Mutating an antibody Fv against a WD40 repeat protein

The target is a WD40 repeat domain-containing protein from Streptomyces.

Target sequence: MVVISPDGTWLATGGDDGRVWIWDAATGRTTATLTGHTGSVTAVAISPDGTQLATVSNDRTVLIWDRSSGDLVTAMRTEGALRALKWTPGGDGLAAGGDLGLYLYDFDPGVQPTS

Starting Fv, numbered sequentially along each chain: VH: DVQLQESGPSLVKPSQTLSLTCSVTGDSIEFLFWSWIRKFPGNRLEYMGYVNHNDGATYNPSLKSRISITRDTSKNQYYLDLNSVTTEDTATYYCANNNLSYWGQGTLVTVSA VL: DIVLTQSPATLSVTPGNSVSLSCRASQSVDEVLHWYQQKSHESPRLLIKYANRLFSGIPSRFSGSGSGTDFTLSINSVETEDFGMYFCQQSYSDPYTFGGGTKLEIK

A model of the two together, with the target as the first chain:
């Protein structure tokens, strides 16, 4: 699974080992790795402003990451495996789909940093 | 702010199990990966492993099957058990979050007869 | 395992001068390398993530550079609170590994 950032300068990939890799588009070098999933990453989506990533996995979770720090912002358990993921145009919500149907998640405006 | 605090014995006899607790405040351990690291005399650091949000764990192969990392989300604590210790396991033990940005203050554990 | 070799082992500097600390990896880790400071009787403190990204709350006199196998931590105008141990750490490949450290001490 590969997704390109809105400004085209970086990419994100999800693998079978549960790692999410961030790549520089110009050099092809890995610039970050997001370790959190315990099963295959089945979908990755970059927020419209490029500041967050959403990832879903066969581990039945959705993880939201801050792009710049690589920190986990929030996590959600799912009832079944999801394989499709897309941010709302405003970045305040997430649509996810899988064998059990379509799910819509809403988030509070803005990111709350962990202190 | 996230704070982590190690607790447990400071002295363990060879062949016994070293058992430590990490108490976490300011965030829930339900998600995120939660790590143990140790620092040997002479300043060598070793990443030991972590427990994940599905109660699975990943361990440094150097520790083989001697290590167990578990958690109890109702207490917001996670644990290190290191079996069959020797004097080579004498170290300062740290707990830390998954990206190692927050560390506990460390606890020295001496393995001695 | 990826071996991280730090040099020099000890670096003596007069406060106000600038220094550079080296970390060399046994194989490429791209940019997935981090820098920590540890002062006496304290736990490690994250300074730099992913080769060159300054962690929140760290003074701007700290900076990082490099990619692949060769990495540098730079401290502009060293202050007395900067003395202590510095470690690099990679999270590119399991298991995560640390460098052997560089001791920064007053000249």
């Amino acid at each position: 699974m590969v997704v390109i950032s809105p400004d085209g300068t970086w990419l994100a990939t999800g693998g079978d080992d549960g790692r999410v890799w961030i790549w520089d588009a110009a050099t092809g070098r890995t610039t970050a790795t997001l370790t959190g999933h315990t099963g295959s990453v089945t979908a990755v989506a970059i927020s419209p402003d490029g500041t967050q990533l959403a990832t879903v996995s066969n581990d039945r979770t959705v993880l939201i990451w801050d792009r710049s720090s690589g920190d986990l912002v929030t996590a959600m358990r799912t009832e079944g495996a999801l394989r499709a993921l897309k941010w709302t145009p405003g970045g305040d919500g997430l649509a996810a789909g899988g064998d059990l149907g379509l799910y819509l998640y809403d988030f509070d405006p803005g990111v709350q940093p962990t202190s | 702010d996230v704070q982590l605090q190690e607790s447990g014995p400071s002295l363990v006899k060879p062949s016994q199990t070293l058992s430590l607790t990490c108490s976490v405040t300011g965030d829930s351990i339900e998600f995120l990966f939660w790590s143990w690291i140790r620092k040997f005399p002479g300043n060598r650091l070793e990443y030991m492993g972590y427990v994940n949000h599905n109660d699975g764990a990943t361990y440094n192969p150097s520790l083989k099957s001697r290590i167990s990392i578990t958690r109890d989300t109702s207490k917001n604590q996670y644990y290190l058990d290191l079996n069959s210790v020797t004097t080579e396991d004498t170290a300062t033990y740290y707990c830390a979050n998954n990206n190692l940005s927050y560390w506990g203050q460390g606890t020295l554990v001496t393995v001695s007869a | 395992d990826i071996v991280l070799t730090q040099s020099p082992a000890t670096l003596s500097v007069t406060p106000g001068n600038s220094v550079s600390l080296s970390c060399r990896a046994s194989q490429s880790v791209d940019e997935v390398l981090h820098w920590y400071q540890q002062k006496s009787h304290e736990s490690p403190r994250l300074l730099i993530k992913y080769a060159n990204r300054l962690f929140s709350g760290i003074p701007s006199r700290f900076s990082g550079s490099g990619s692949g196998t060769d990495f540098t931590l730079s401290i502009n105008s060293v202050e007395t609170e900067d003395f202590g141990m510095y470690f690099c750490q990679q999270s590119y490949s399991d298991p995560y590994t640390f460098g052997g450290g560089t001791k920064l001490e007053i000249k």

All structures and binding outcomes here are computed predictions, not measurements.

1. The variant has histidine in place of VL Asp30 (CDR-L1) and aspartate in place of VL Ser93 (CDR-L3). Asp30 forms a salt bridge with target Arg29 and hydrogen-bonds to target Thr30; Ser93 has no lasting contact. The upshot is about the same predicted binding, so the starting design remains the current lead. His30 keeps a hydrogen bond to the Thr30 backbone, suggesting that the salt bridge is dispensable.

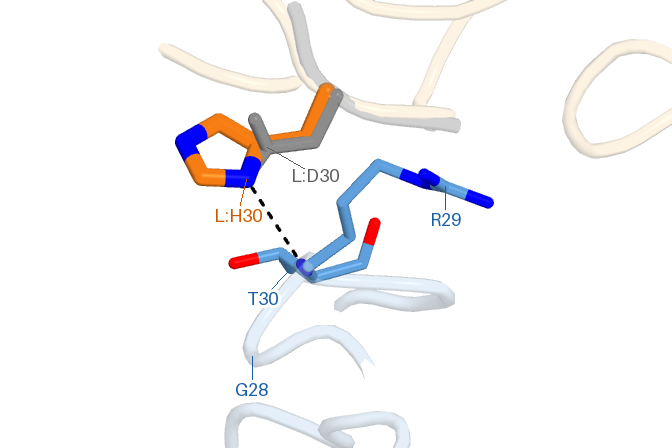
Histidine in place of VL Asp30 beside target Arg29 and Thr30, with the old side chain gray, the new one orange and target residues blue. The close-ups each come from a single predicted structure, whose polar contacts are dashed; the description keeps to bonds found in a majority of the models.

2. Tryptophan goes in place of VH His53 (CDR-H2), which touches target His37, Thr38 and Asp59, and aspartate in place of VL Glu31 (CDR-L1), which contacts target Thr30 and Thr31. For this pair, predicted binding is far lower. The model finds no reliable placement for the Fv. The bulky indole may not fit, but either mutation could be responsible.

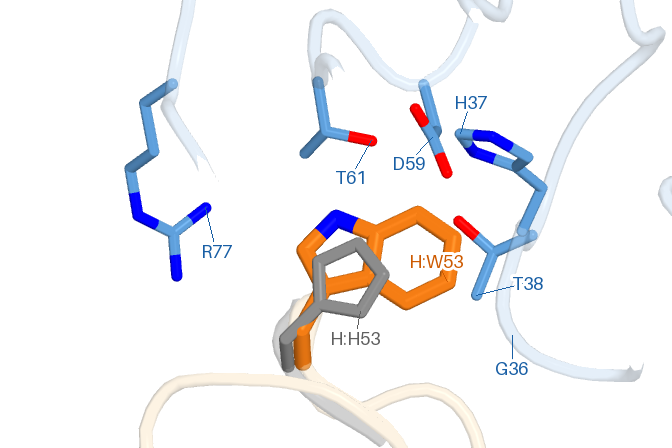
Tryptophan in place of VH His53, overlaid on the earlier pose near target His37, Thr38 and Asp59.

3. Glycine goes in place of VH Leu32 (CDR-H1), which rests against target Leu72, and isoleucine in place of VL Glu31, which shares a backbone hydrogen bond with target Thr30. This variant is a weaker predicted binder than the current lead. Gly32 loses the Leu72 contact, while Ile31 touches target Thr30 and Thr31 without the backbone bond. Both losses may contribute.

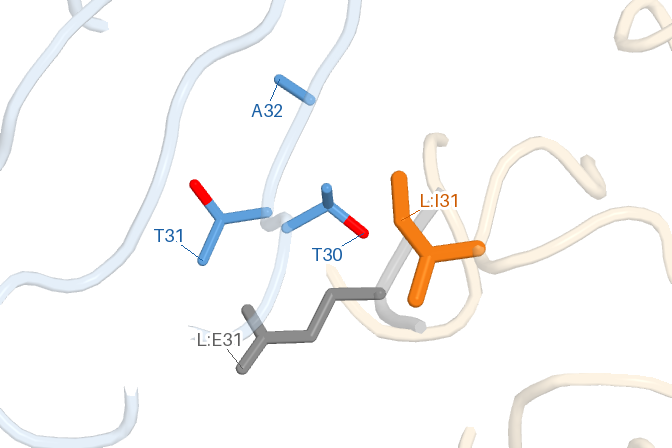
Isoleucine in place of VL Glu31, with target Thr30, Thr31 and Ala32.

4. The variant has lysine in place of VL Val32 (CDR-L1) and valine in place of VL Tyr50 (CDR-L2). Val32 lies against target Thr30 and Thr33; Tyr50 covers target Ala32 and hydrogen-bonds to the Thr33 backbone. Computed affinity turns out far lower, with no dependable pose. Burying a charge and removing an aromatic ring are both plausible causes.

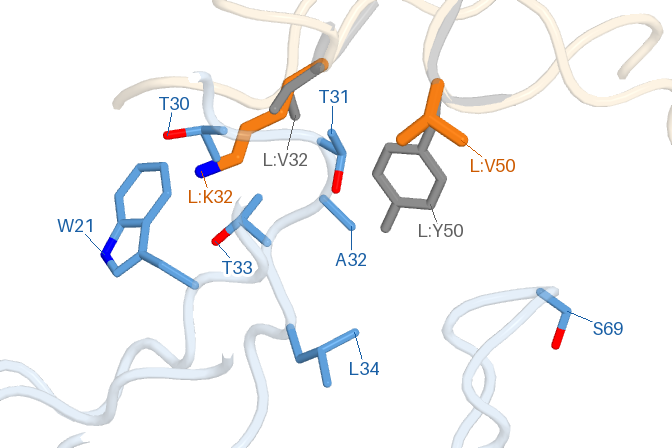
Lysine in place of VL Val32 and valine in place of VL Tyr50, overlaid on the earlier pose near target Thr30 to Thr33.

5. Methionine goes in place of VL Tyr92 (CDR-L3), which leans on target Trp21 and hydrogen-bonds through its backbone to target Arg19. This mutation is expected to leave the complex about as strong. Met92 keeps both contacts, so a sizeable hydrophobic side chain seems sufficient.

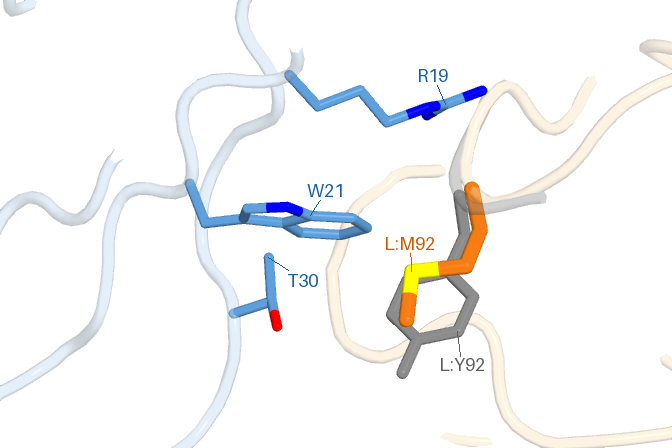
Methionine in place of VL Tyr92, with target Arg19 and Trp21.

6. Aspartate goes in place of VH Asn54 (CDR-H2), which hydrogen-bonds to target Thr38, and threonine in place of VL Ser28 (CDR-L1), which grazes target Arg29. The upshot is better predicted binding, and this variant becomes the current lead. Asp54 keeps the hydrogen bond and Thr28 makes no consistent contact, so the contacts do not explain the gain. Attraction between Asp54 and nearby target Arg77 is one possibility.

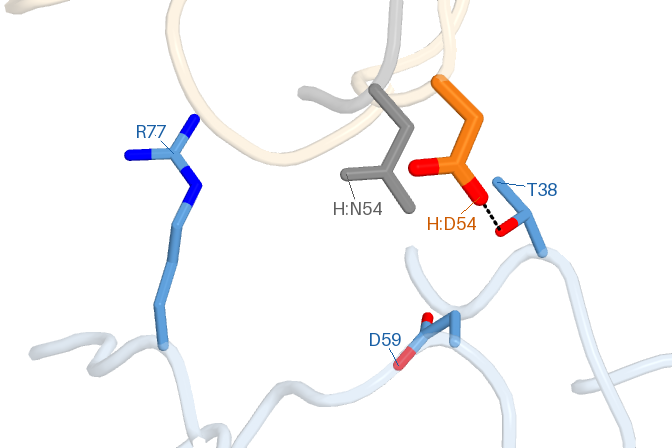
Aspartate in place of VH Asn54, with target Thr38, Asp59 and Arg77.

7. Methionine goes in place of VL Val32, which now only brushes target Thr30, Ala32 and Thr33. For this mutation, predicted binding holds about steady. Met32 packs along target Thr30 to Thr33, but VL Glu31 loses its backbone bond to Thr30, perhaps cancelling the benefit.

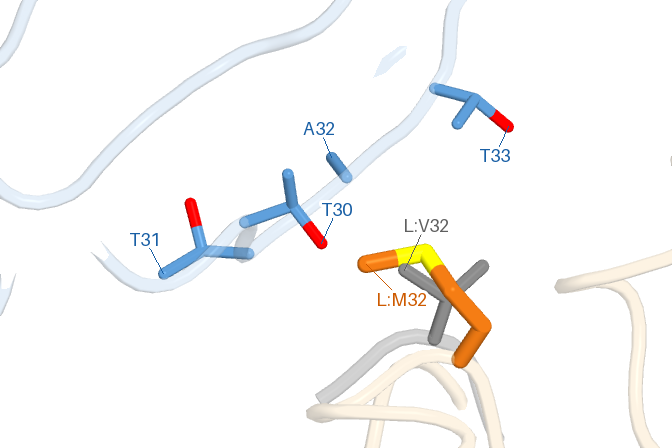
Methionine in place of VL Val32, with target Thr30 to Thr33.

8. CDR-L3 takes aspartate in place of VL Tyr92, which contacts target Arg19 and Trp21, and glutamate in place of VL Tyr96, which skims target Arg19 and Thr35. This variant is modelled as a far weaker binder than the current lead, and its position is uncertain. The carboxylates probably sacrifice aromatic packing and are costly to remove from water, even with an arginine nearby.

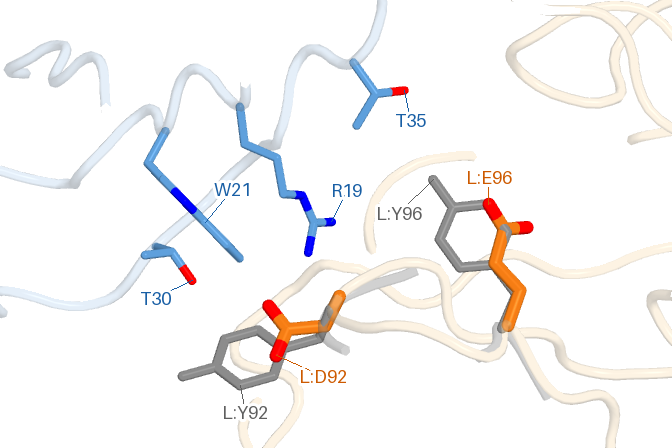
Aspartate in place of VL Tyr92 and glutamate in place of VL Tyr96, overlaid on the earlier pose near target Arg19, Trp21 and Thr35.

9. Tryptophan goes in place of VH Phe33 (CDR-H1), which sits on target Thr35 and Gly36, and serine in place of VL Tyr92, the partner of target Arg19 and Trp21. Computed affinity turns out lower. Trp33 adds contact with Arg19 and hydrogen bonds to the target backbone at Gly36 and His37. Ser92 loses the Arg19 bond and hardly reaches Trp21, which may outweigh those gains.

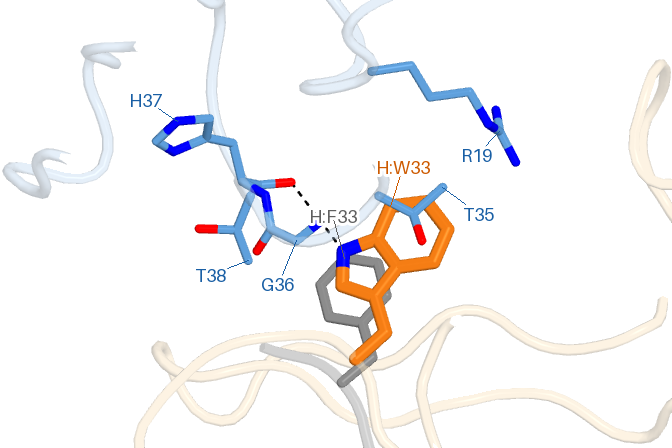
Tryptophan in place of VH Phe33, with target Arg19, Thr35, Gly36 and His37.

10. Tyrosine goes in place of VH Glu30 (CDR-H1), which forms a salt bridge with target Arg77. This mutation is expected to weaken the complex. Tyr30 still touches and hydrogen-bonds to Arg77, so the missing negative charge is the likely cost.

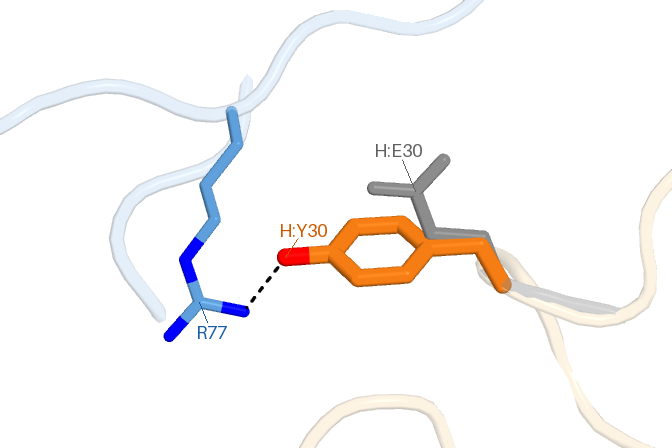
Tyrosine in place of VH Glu30, with target Arg77.

11. Glutamine goes in place of VH His53, which hydrogen-bonds to target Asp59 and the Gly36 backbone and lies against target His37, Thr38 and Thr61. The upshot is better predicted binding, making this the current lead. Gln53 keeps both bonds and adds others to Thr61 and, through its backbone, to target Arg77. Arg77 also gains a salt bridge with VH Asp54 and a bond to the VH Glu30 backbone. The flexible amide seems to suit this polar site better than the ring.

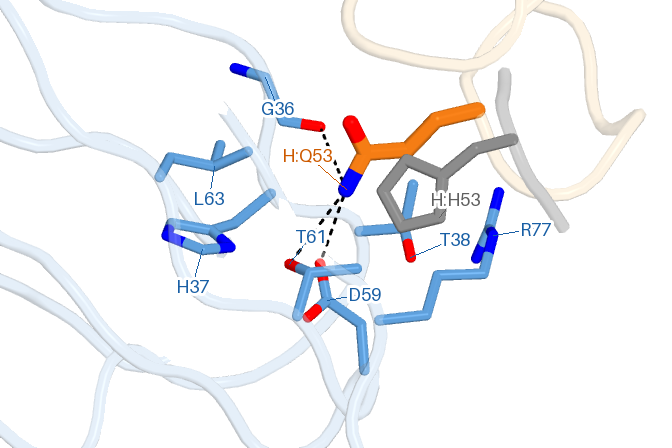
Glutamine in place of VH His53, with target Gly36, Asp59, Thr61 and Arg77.

12. Glutamate goes in place of VH Gln53, which bonds to target Gly36, Asp59, Thr61 and Arg77. For this mutation, predicted binding is lower. Glu53 merely grazes target Thr38, and VH Asp54 loses its salt bridge. Glutamate has nearly the same shape, so the likely problems are its lack of a side-chain hydrogen-bond donor and repulsion from Asp59.

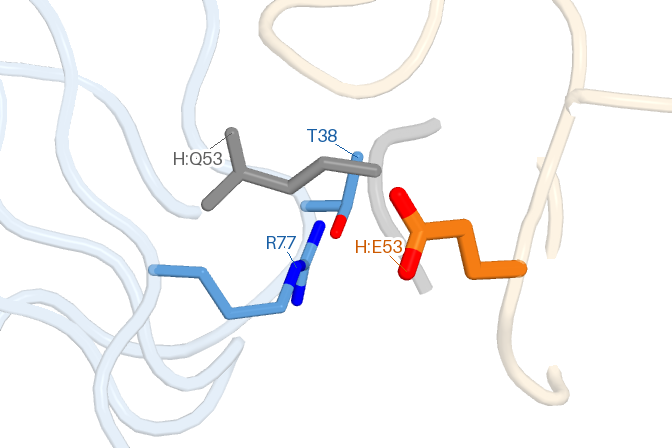
Glutamate in place of VH Gln53 near target Thr38 and Arg77, with the earlier binder overlaid on the new pose.

13. Serine goes in place of both VH Phe33, which rests on target Thr35, and VH Asn98 (CDR-H3), which hydrogen-bonds to that residue's backbone. This variant is a far weaker predicted binder than the current lead, and no trustworthy pose emerges. The serines may be too short to hold this target loop, though their effects cannot be separated.

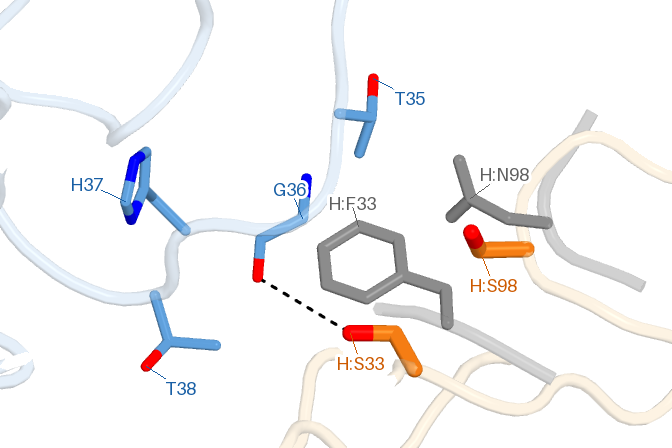
Serine in place of VH Phe33 and VH Asn98, with target Thr35 to Thr38.

14. Threonine goes in place of VH Asn98, bonded to the target Thr35 backbone, and tyrosine in place of VL Val32, which touches target Thr33. Computed affinity turns out far lower, and the model cannot settle on an arrangement. Tyrosine may crowd the target strand, threonine may miss the backbone bond, or both.

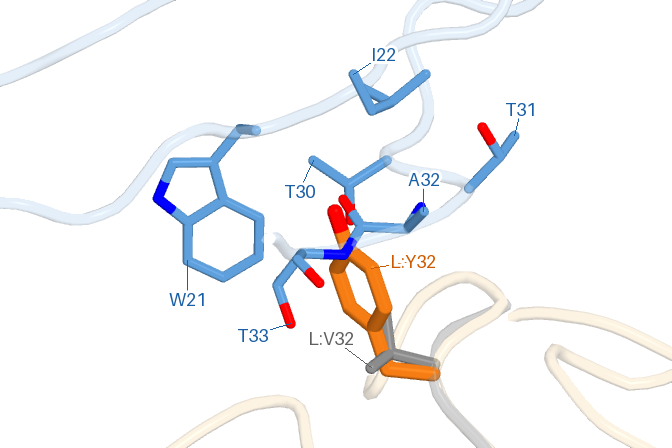
Tyrosine in place of VL Val32, overlaid on the earlier pose near target Trp21 and Thr30 to Thr33.

15. Isoleucine goes in place of VL Val32, which touches target Thr33, and phenylalanine in place of VL Tyr92, which contacts target Arg19 and Trp21. The pair is expected to strengthen the complex, and both mutations join the current lead. Ile32 lies along target Thr30, Thr31 and Ala32, while Phe92 preserves the tyrosine's contacts. A snugger fit at Ile32 is a plausible reason, but neither mutation is tested alone.

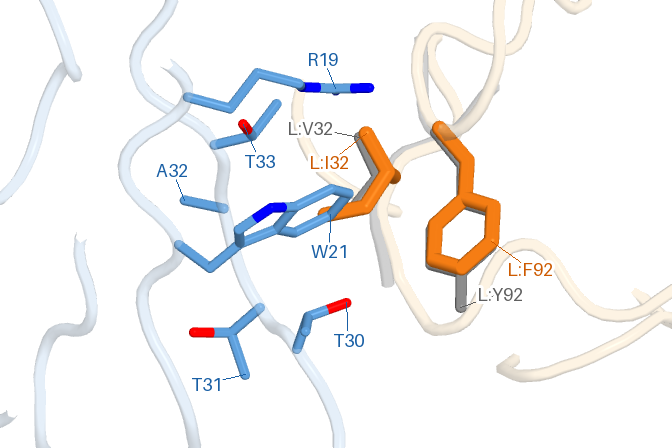
Isoleucine in place of VL Val32 and phenylalanine in place of VL Tyr92, with target Arg19, Trp21 and Thr30 to Thr33.

16. Glycine goes in place of VH Leu32, now nestled against target Trp65 and Leu72. The upshot is worse predicted binding. Gly32 only brushes target Gly36 and Leu72, and new contacts elsewhere do not compensate. Lost hydrophobic packing, perhaps with a looser loop, is the likely cause.

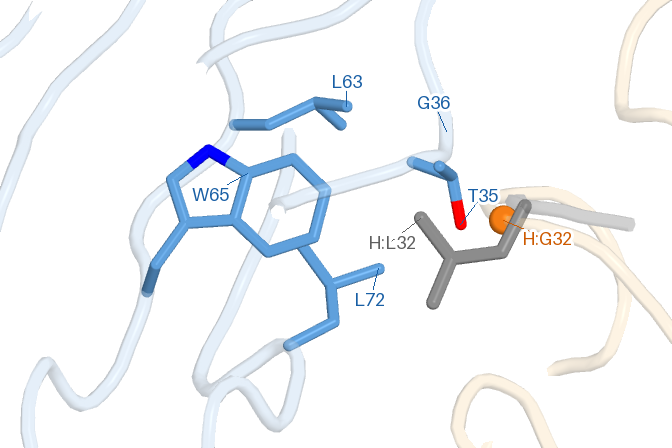
Glycine in place of VH Leu32, with target Gly36, Trp65 and Leu72.

17. Histidine goes in place of VL Asp30, which contacts target Arg29 and Thr30, and alanine in place of VL Ile32, which covers target Thr30 to Ala32. For this pair, predicted binding is lower. Neither new residue holds a contact, and VL Glu31 loses its backbone bond to Thr30. Since His30 is tolerated in variant 1, the small alanine is the likelier cause.

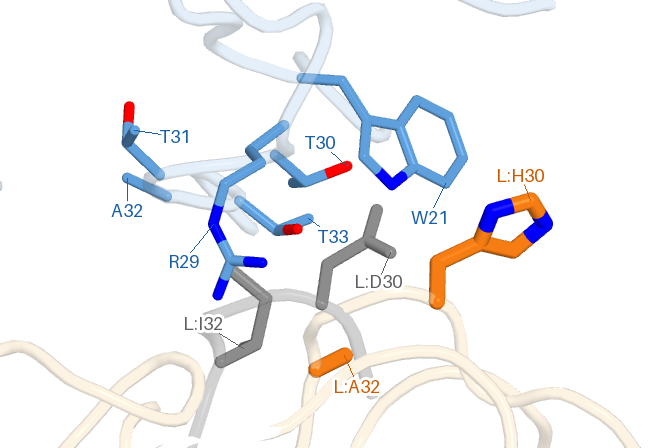
Histidine in place of VL Asp30 and alanine in place of VL Ile32, with target Arg29 to Thr33.

18. Arginine goes in place of VH Glu30, the salt-bridge partner of target Arg77, and isoleucine in place of VL Arg53 (CDR-L2), which bonds to the target Thr31 backbone and sits near target Arg67. This variant is a weaker predicted binder than the current lead. Arg30 gains a bond to the target Ser115 backbone but loses the salt bridge, and Ile53 makes no stable contact. These losses apparently outweigh any relief of repulsion from Arg67.

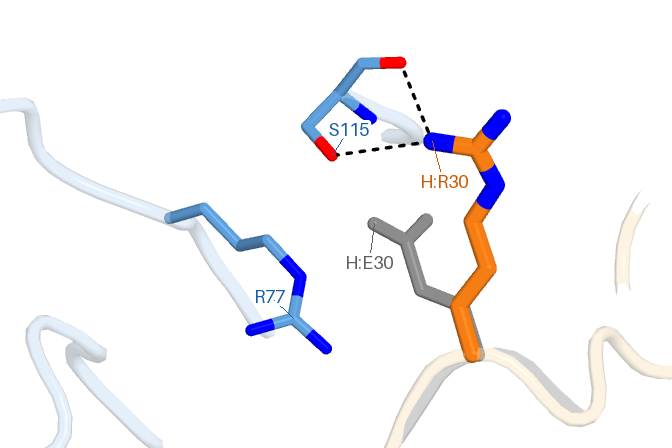
Arginine in place of VH Glu30, with target Arg77 and Ser115.

The best design overall is variant 15, carrying VH Gln53 and Asp54 with VL Thr28, Ile32 and Phe92. It is predicted to bind far better than the starting Fv, with a confidently modelled interface.

Final sequence: VH: DVQLQESGPSLVKPSQTLSLTCSVTGDSIEFLFWSWIRKFPGNRLEYMGYVNQDDGATYNPSLKSRISITRDTSKNQYYLDLNSVTTEDTATYYCANNNLSYWGQGTLVTVSA VL: DIVLTQSPATLSVTPGNSVSLSCRASQTVDEILHWYQQKSHESPRLLIKYANRLFSGIPSRFSGSGSGTDFTLSINSVETEDFGMYFCQQSFSDPYTFGGGTKLEIK

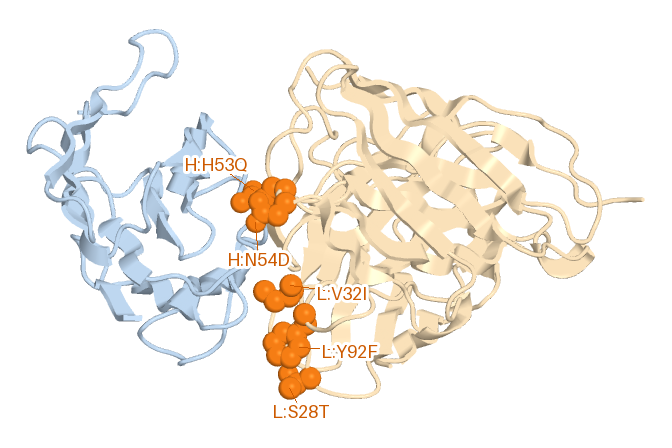
The final complex, with the target pale blue, the binder pale orange and side chains that differ from the start as orange spheres.

On VH, the predictions favor acidic residues at positions 30 and 54 around target Arg77, although Asp54 is never tested alone. Position 53 does best with a neutral amide that bonds to target Gly36, Asp59 and Thr61. Leu32 supplies hydrophobic contact with target Trp65 and Leu72, and paired mutations suggest keeping VH Phe33 and Asn98 against target Thr35 and Gly36.

On VL, they favor a medium aliphatic side chain at position 32 along target Thr30 to Ala32, with the neighboring VL Glu31 backbone bond intact, and a large hydrophobic residue at 92 against target Trp21. VL Tyr50 and Arg53, which bond to the target backbone, also appear worth keeping.

The predictions disfavor glutamate at VH 53, glycine at VH 32 and loss of the acid at VH 30. On evidence from paired mutations only, they also argue against tryptophan at VH 53, small polar or acidic residues at VL 92, and lysine, tyrosine or alanine at VL 32.